# Shaping a nanobody against a Rib/alpha-like domain

The target is a Rib/alpha-like domain-containing protein from Limosilactobacillus balticus, and the sequence here may represent just one domain of it.

Target sequence: DKYAPEGQTINTKTGVVPDPADGIKNKDELPAGTKYTWKDTPDVSTEGNKPATVVVTYPDGSRDEVPVTVHVTKPSTASD

Starting nanobody (VHH): EVQLVESGGGLVQAGGSLRLSCVASGILVREHDLAWYRQPPGNERDWVATIQDVDTYYADSVKGRFTVSRDNAKNTLYLQMNSLEPEDTATYYCWDMDKDIWGQGTLVTVSS

In silico complex, binder last:
Amino acid sequence: DKYAPEGQTINTKTGVVPDPADGIKNKDELPAGTKYTWKDTPDVSTEGNKPATVVVTYPDGSRDEVPVTVHVTKPSTASD
Amino acid sequence: EVQLVESGGGLVQAGGSLRLSCVASGILVREHDLAWYRQPPGNERDWVATIQDVDTYYADSVKGRFTVSRDNAKNTLYLQMNSLEPEDTATYYCWDMDKDIWGQGTLVTVSS
């Protein structure tokens, strides 16, 4: 039957492309073998809230596209 | 204890090349996501390049000129810098994303 993947905001640092699976809140409700990929690599080059889309591909080859927000901050430095 | 030690910085003329090294201990470079950042004099630390598994990503300002890579046998992360410009002058740091650990930095000065 039809699946309903739910997106959630991912927090990351500049330069760190997060795992797209982290953008799906209800992974446990999806079939085993489901794969998660970025539609396009999120823009992690600068701070801010960046729109992105997770492609959820099920074992039968069907897919959903889930909009998510990637929240990007600079990593802390030891020398503050 | 995890340590990252950068080396290979120095003074180079514009248009030149340098290869920076980041030698790791306490982790295996092949198993970690790693990045290069740089801090120009008087400025904040900015992202340069990332290696995550087999994927590499670059800041727009260095795309096509810089290449990040691993040498797993030497447990070392490299940054090959070509076509250097004075704007590339900075202290370069490697960063272990998984451990949130920085190296001490290596200074690159690009003269005009």

Residues are numbered sequentially along each chain, without an antibody numbering scheme. All structures and binding outcomes here are computed predictions, and none comes from an experiment.

The site consists mostly of loops. It takes in the target's strand residue K13, the loop from T14 to V17, the loop residues V44, S45 and E47, and the stretch from K74 to T77.

In the starting model, the nanobody's framework supplies much of the interface. Its Y37 and W102 hydrogen-bond to the target backbone at T14 and S76, respectively, and both rest against target P75. Binder W47 covers target T14, G15 and S45, binder R45 leans on target T77, and binder E44 and D46 form salt bridges with target K74. From CDR2, T50, Q52 and Y57 gather around target G15 and V17, while W95 and M97 of CDR3 meet target V16.

Each candidate is made from the best design so far, called the template, and is judged against it. All mutations are in the binder.

## 1. Y57F

Y57F, in CDR2, gives a predicted loss. The tyrosine lies against target V17 and T41, whereas the phenylalanine variant cannot be placed reliably on the target. Only a hydroxyl is removed, and it makes no modelled hydrogen bond to the target, so the contacts leave the loss unexplained. The starting design remains the template.

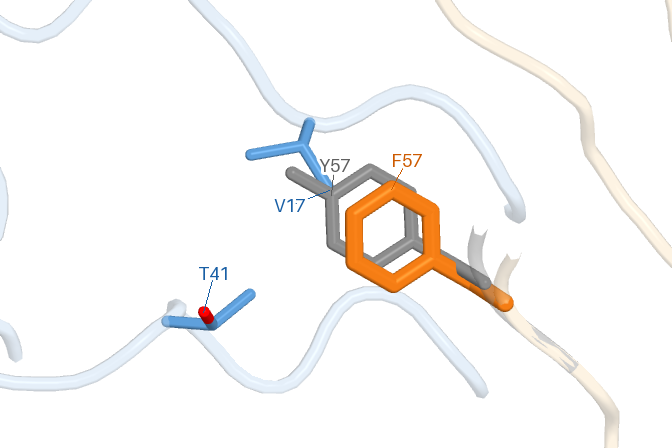
Y57F beside target V17 and T41, with the old side chain in gray, the new one in orange and target residues in blue. These views use one predicted model apiece and draw its polar contacts as dashes; the text counts only contacts that most of the models share.

## 2. Y57V and W95Y

Pairing Y57V in CDR2 with W95Y in CDR3 produces a large predicted loss. In the template, Y57 meets target V17 and T41, and W95 spans target K13, V16 and P75. With both side chains smaller, no dependable binding arrangement emerges. Reduced nonpolar surface is a plausible cause, but neither mutation can be singled out, and neither is kept.

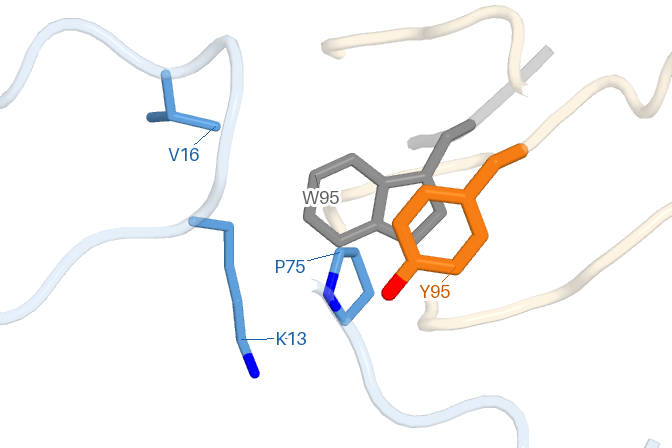
W95Y with target K13, V16 and P75.

## 3. T50S

T50S, in CDR2, brings a predicted gain. Threonine hydrogen-bonds to the backbone of target G15 and also presses against that residue. Serine, which lacks threonine's methyl group, keeps the bond without the packing. Elsewhere, binder Y37 gains a hydrogen bond to target T14.

Glycine has no side chain and allows a close approach to its backbone, so a hydroxyl with little bulk around it may fit more comfortably. T50S enters the template.

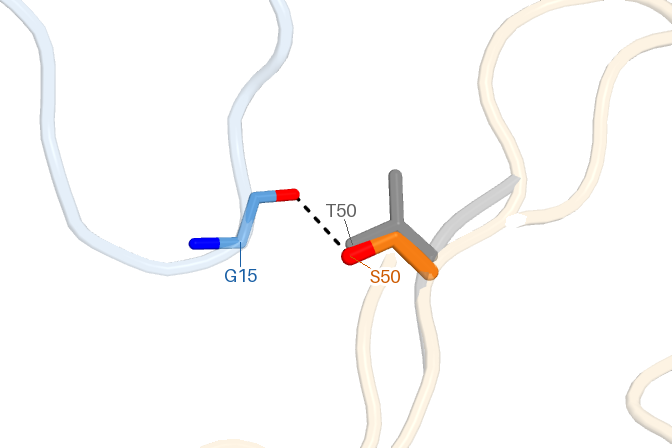
T50S next to target G15.

## 4. Y57I and D98E

Together, Y57I in CDR2 and D98E in CDR3 yield a predicted gain. Tyrosine's packing against target V17 and T41 gives way to glancing contact between isoleucine and target G15, V17 and V44. Binder position 98 has no persistent contact with the target as either aspartate or glutamate. These contacts offer no clear reason for the gain, and the credit cannot be divided. Both mutations are carried forward.

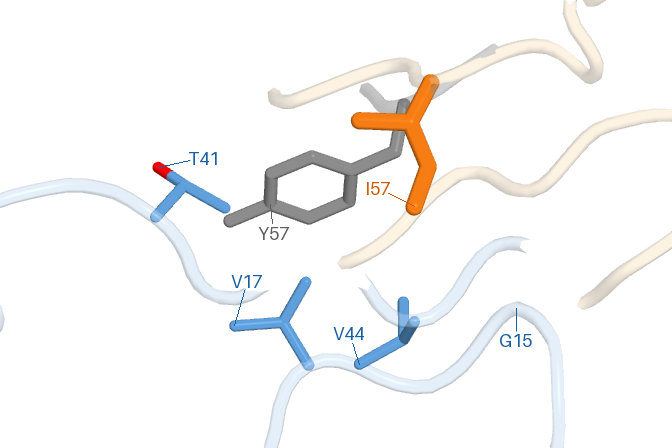
Y57I among target G15, V17, T41 and V44.

## 5. I57V

A predicted loss follows from I57V in CDR2. Isoleucine brushes target G15, V17 and V44, while valine, one carbon smaller, grazes only V17. This suggests that reach matters here even though the contacts are light. The template keeps I57.

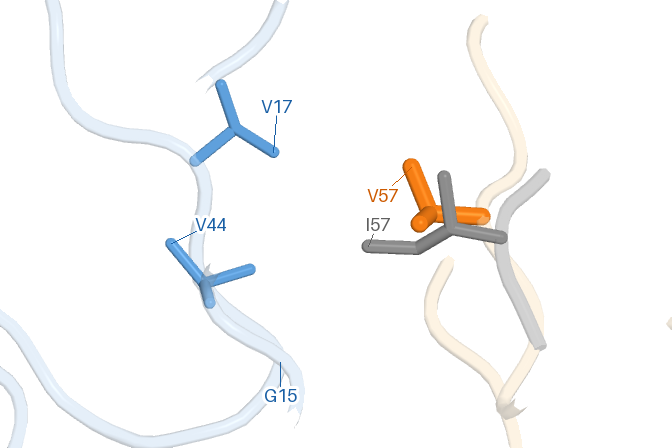
I57V with target G15, V17 and V44.

## 6. Q52R and M97R

The candidate carrying Q52R in CDR2 and M97R in CDR3 shows a large predicted loss. Binder Q52 lies against target V16 and V17 and hydrogen-bonds to the V17 backbone. Arginine preserves that bond but gives up the packing. At binder position 97, arginine still contacts target V16, as methionine does.

Two long, positively charged side chains probably suit these nonpolar valines poorly, although their separate effects are unknown. Both mutations are dropped.

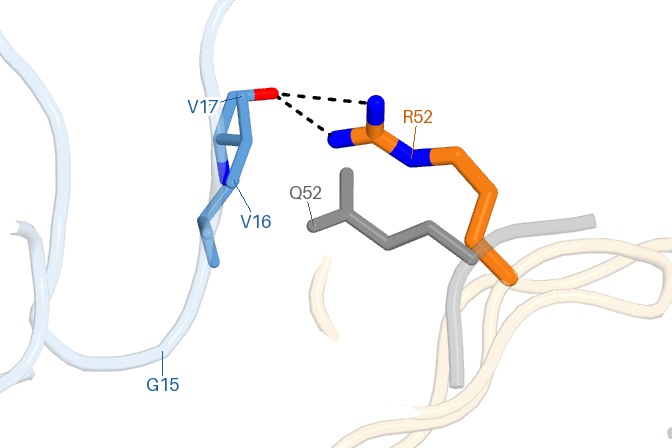
Q52R alongside target G15, V16 and V17.

## 7. D100E

With D100E in CDR3, the result is a predicted gain. Aspartate just grazes target S76, and glutamate, longer but equally charged, has no lasting target contact. Binder Y37 also loses the hydrogen bond to target T14 that it gained in candidate 3, while its bond to the T14 backbone remains. The contacts do not account for this improvement. The template now carries T50S, Y57I, D98E and D100E.

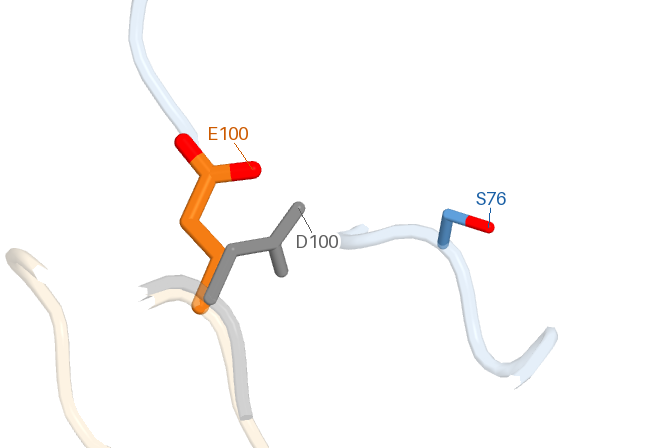
D100E and target S76.

## 8. S50T and M97I

Combining S50T in CDR2 with M97I in CDR3 leads to a predicted loss. Threonine keeps the hydrogen bond to the backbone of target G15 and again presses on that residue. Isoleucine takes over methionine's contact with target V16.

A close approach between the negative charges of binder E44 and target E47 disappears, which would ordinarily be welcome. In light of candidate 3, the returning methyl group is a reasonable suspect, but this pair does not isolate it. The template is unchanged.

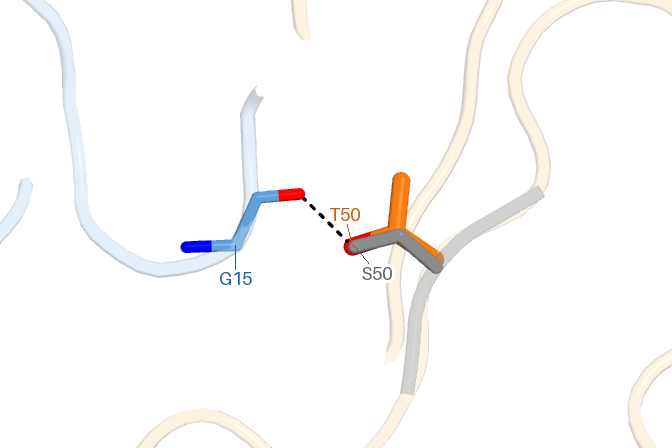
S50T beside target G15.

## 9. Q52I

Q52I, in CDR2, causes a large predicted loss. Glutamine both rests against target V17 and hydrogen-bonds to its backbone. Isoleucine retains the packing, but its side chain has no polar group to make the bond. The likely lesson is that nonpolar contact cannot replace this backbone bond, even beside a valine. Q52 stays.

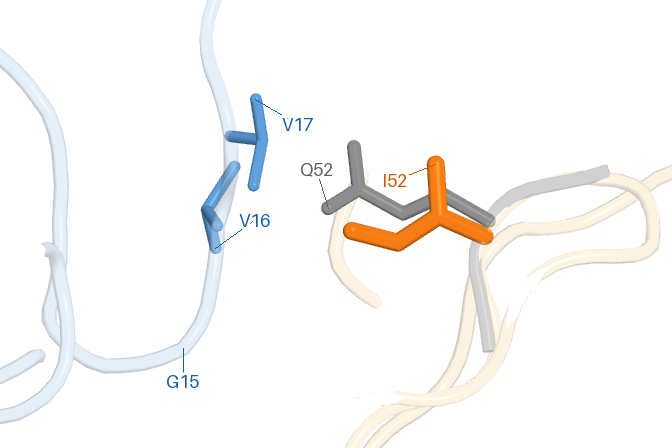
Q52I with target G15, V16 and V17.

## 10. S50M and W95R

For S50M in CDR2 with W95R in CDR3, the predicted loss is large. The template's S50 bonds to the backbone of target G15, and its W95 sits against target K13 and P75. The variant has no trustworthy placement, so its contacts are unknown.

Methionine adds bulk and removes a hydroxyl, while arginine could bring a positive charge near the target's lysine. Either or both might be responsible, and neither is retained.

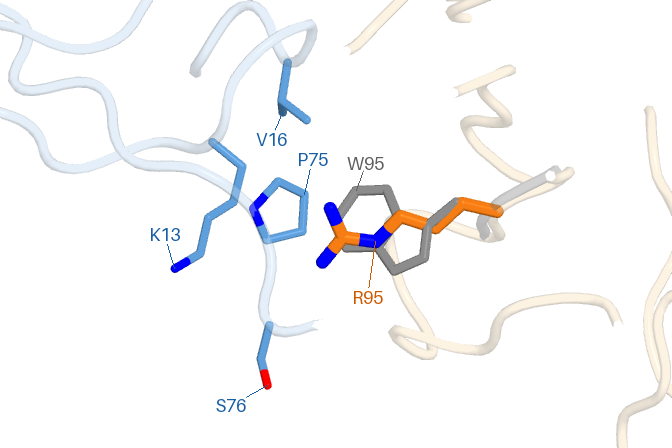
W95R, with the variant laid onto the earlier design's pose, near target K13, V16, P75 and S76.

## 11. I57V

I57V in CDR2, now on the template containing E100, gives a predicted loss. Isoleucine's faint contacts with target G15, V17 and V44 vanish, and valine makes no consistent contact of its own. The agreement with candidate 5 strengthens the inference that valine is too short here. I57 is retained.

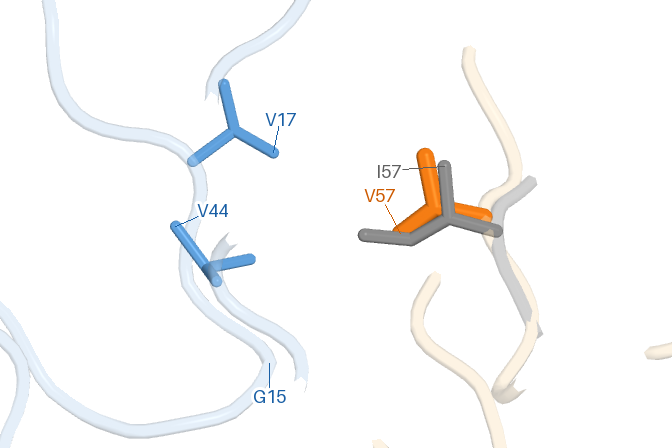
I57V shown with target G15, V17 and V44.

## 12. I57L

I57L, in CDR2, leaves predicted binding essentially unchanged. Leucine skims target V17 and V44, losing only the light touch on G15. The two side chains have the same size and differ in branching, so alongside the valine results this suggests that size matters more than exact shape among these aliphatic residues. The template keeps isoleucine.

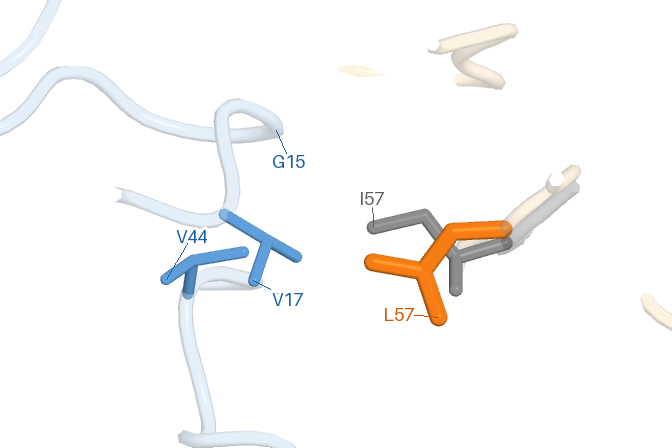
I57L near target G15, V17 and V44.

## 13. S50E

A large predicted loss accompanies S50E in CDR2. Serine hydrogen-bonds to the backbone of target G15, but the glutamate variant finds no reliable position on the target. Glutamate is longer, and its charged carboxylate cannot donate a hydrogen bond, so it is probably hard to accommodate this close to the backbone. The mutation is discarded.

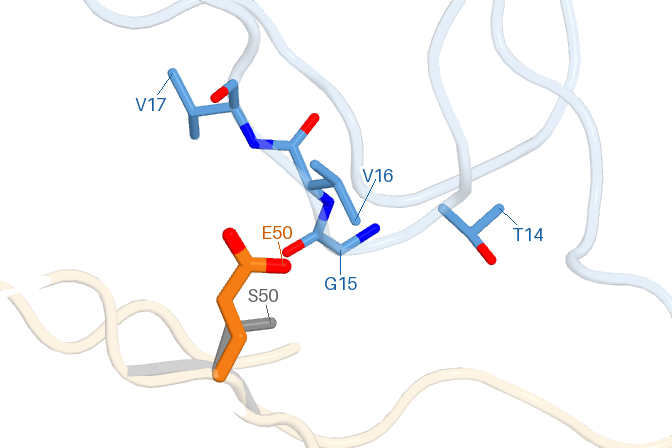
S50E, with the variant laid onto the earlier design's pose, beside target T14, G15, V16 and V17.

## 14. S50T

On its own, S50T in CDR2 produces a large predicted loss. The hydrogen bond to the backbone of target G15 survives, and packing against G15 returns. An added contact is therefore no guarantee of improvement, and here the methyl group may crowd the loop. The template keeps S50.

Candidate 8 makes this mutation on the same template with a milder loss. M97I may partly compensate there, though it is never tested alone.

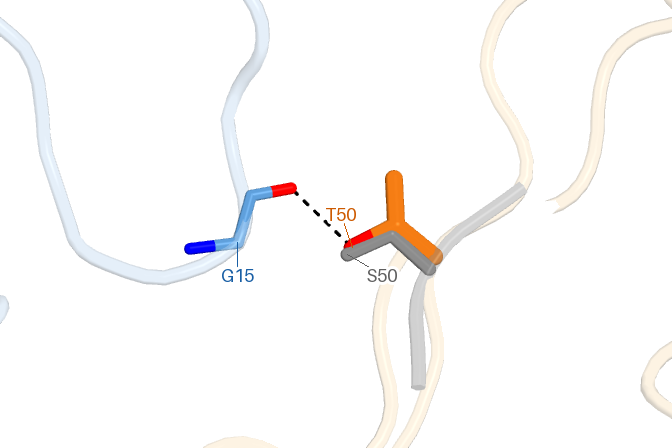
S50T and target G15.

## 15. S50P

S50P, in CDR2, results in a large predicted loss. Proline has no hydroxyl to reproduce serine's bond to the backbone of target G15, and the complex cannot be modelled with confidence. Its ring also restricts the binder's own backbone and may distort it locally. Being compact is apparently not enough, and serine stays.

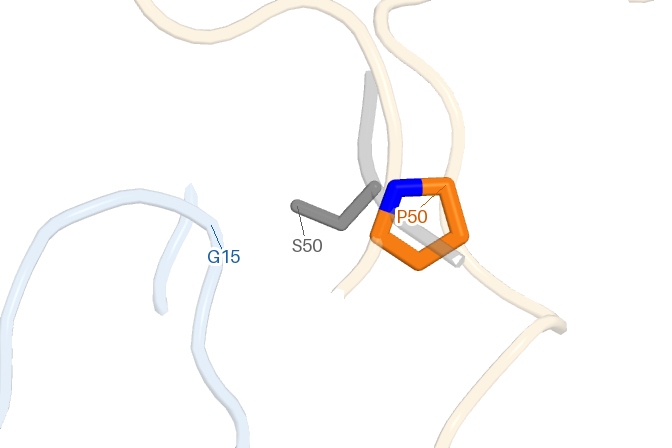
S50P next to target G15.

## 16. W95F

The CDR3 mutation W95F brings a large predicted loss. Tryptophan lies against both K13 and P75 of the target, whereas phenylalanine reaches only P75. The broad indole probably bridges the proline ring and the hydrocarbon part of the lysine in a way that a single ring cannot. This fits the losses with tyrosine and arginine here, although each of those comes with a second mutation. W95 remains.

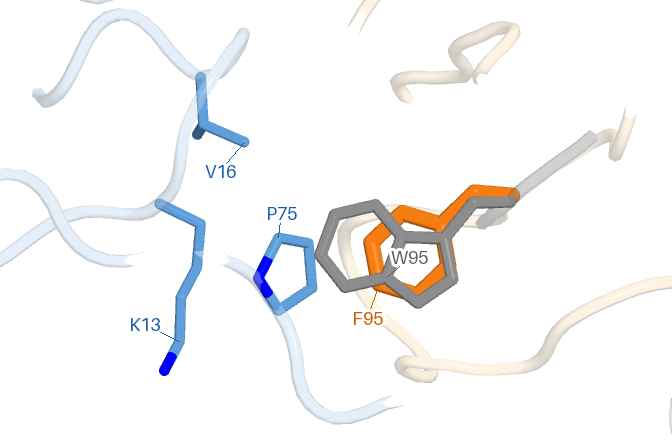
W95F with target K13, V16 and P75.

## 17. Q52T

With Q52T in CDR2 comes a large predicted loss. Glutamine's backbone hydrogen bond and packing at target V17 both disappear, leaving threonine without a stable target contact. Threonine can form hydrogen bonds but seems too short to make this one. Taken with Q52I, the result suggests that the position needs both reach and polarity. The template keeps Q52.

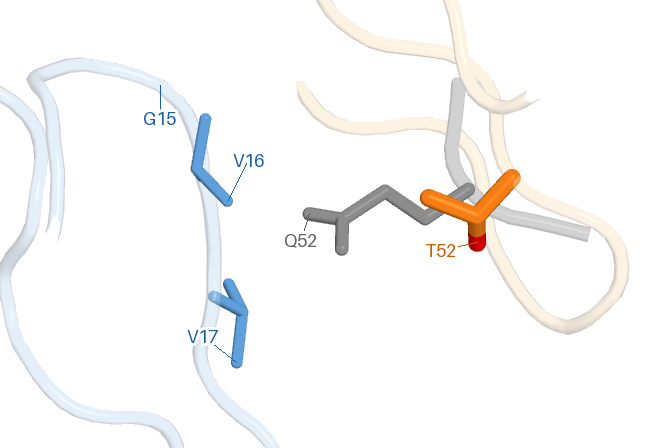
Q52T alongside target G15, V16 and V17.

## The final design and what the target wants

The best design overall is candidate 7, carrying T50S, Y57I, D98E and D100E. It shows a large predicted gain over the start, and its interface is modelled with confidence.

Final sequence: EVQLVESGGGLVQAGGSLRLSCVASGILVREHDLAWYRQPPGNERDWVASIQDVDTIYADSVKGRFTVSRDNAKNTLYLQMNSLEPEDTATYYCWDMEKEIWGQGTLVTVSS

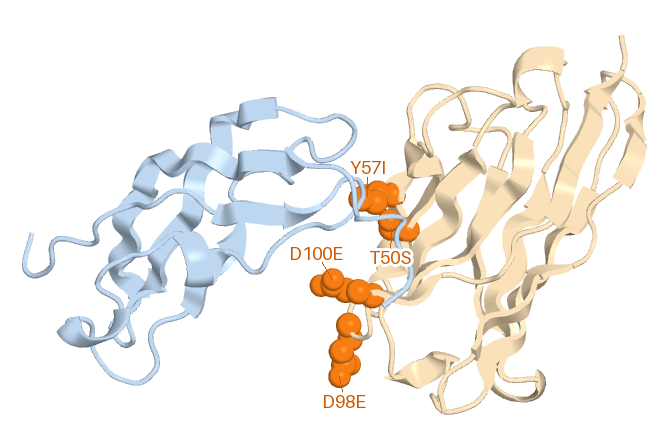
The whole final complex, with the target in pale blue, the binder in pale orange and side chains that differ from the start as orange spheres.

The predictions favor a binder that hydrogen-bonds to the target's loop backbone with side chains of closely matched size. Binder position 50 prefers serine's small hydroxyl at target G15, and position 52 prefers glutamine's long, neutral amide at target V17. Position 95 prefers tryptophan, broad enough to span target K13 and P75.

Around these, the binder's Y37, W47 and W102 provide aromatic packing, with Y37 and W102 adding backbone bonds. Its E44 and D46 pair with target K74, and its R45 rests on target T77. These framework residues are never mutated, so their value is inferred from modelled contacts alone.

At binder position 57, isoleucine and leucine serve about equally. Binder M97 covers target V16, but its alternatives appear only in paired mutations. Glutamate is favored at binder position 100 for no evident structural reason, and the separate contribution of E98 is unknown.

The predictions argue against extra bulk, charge or proline at binder position 50, a short or purely nonpolar side chain at 52, valine at 57, a smaller ring at 95, and arginines placed together at 52 and 97.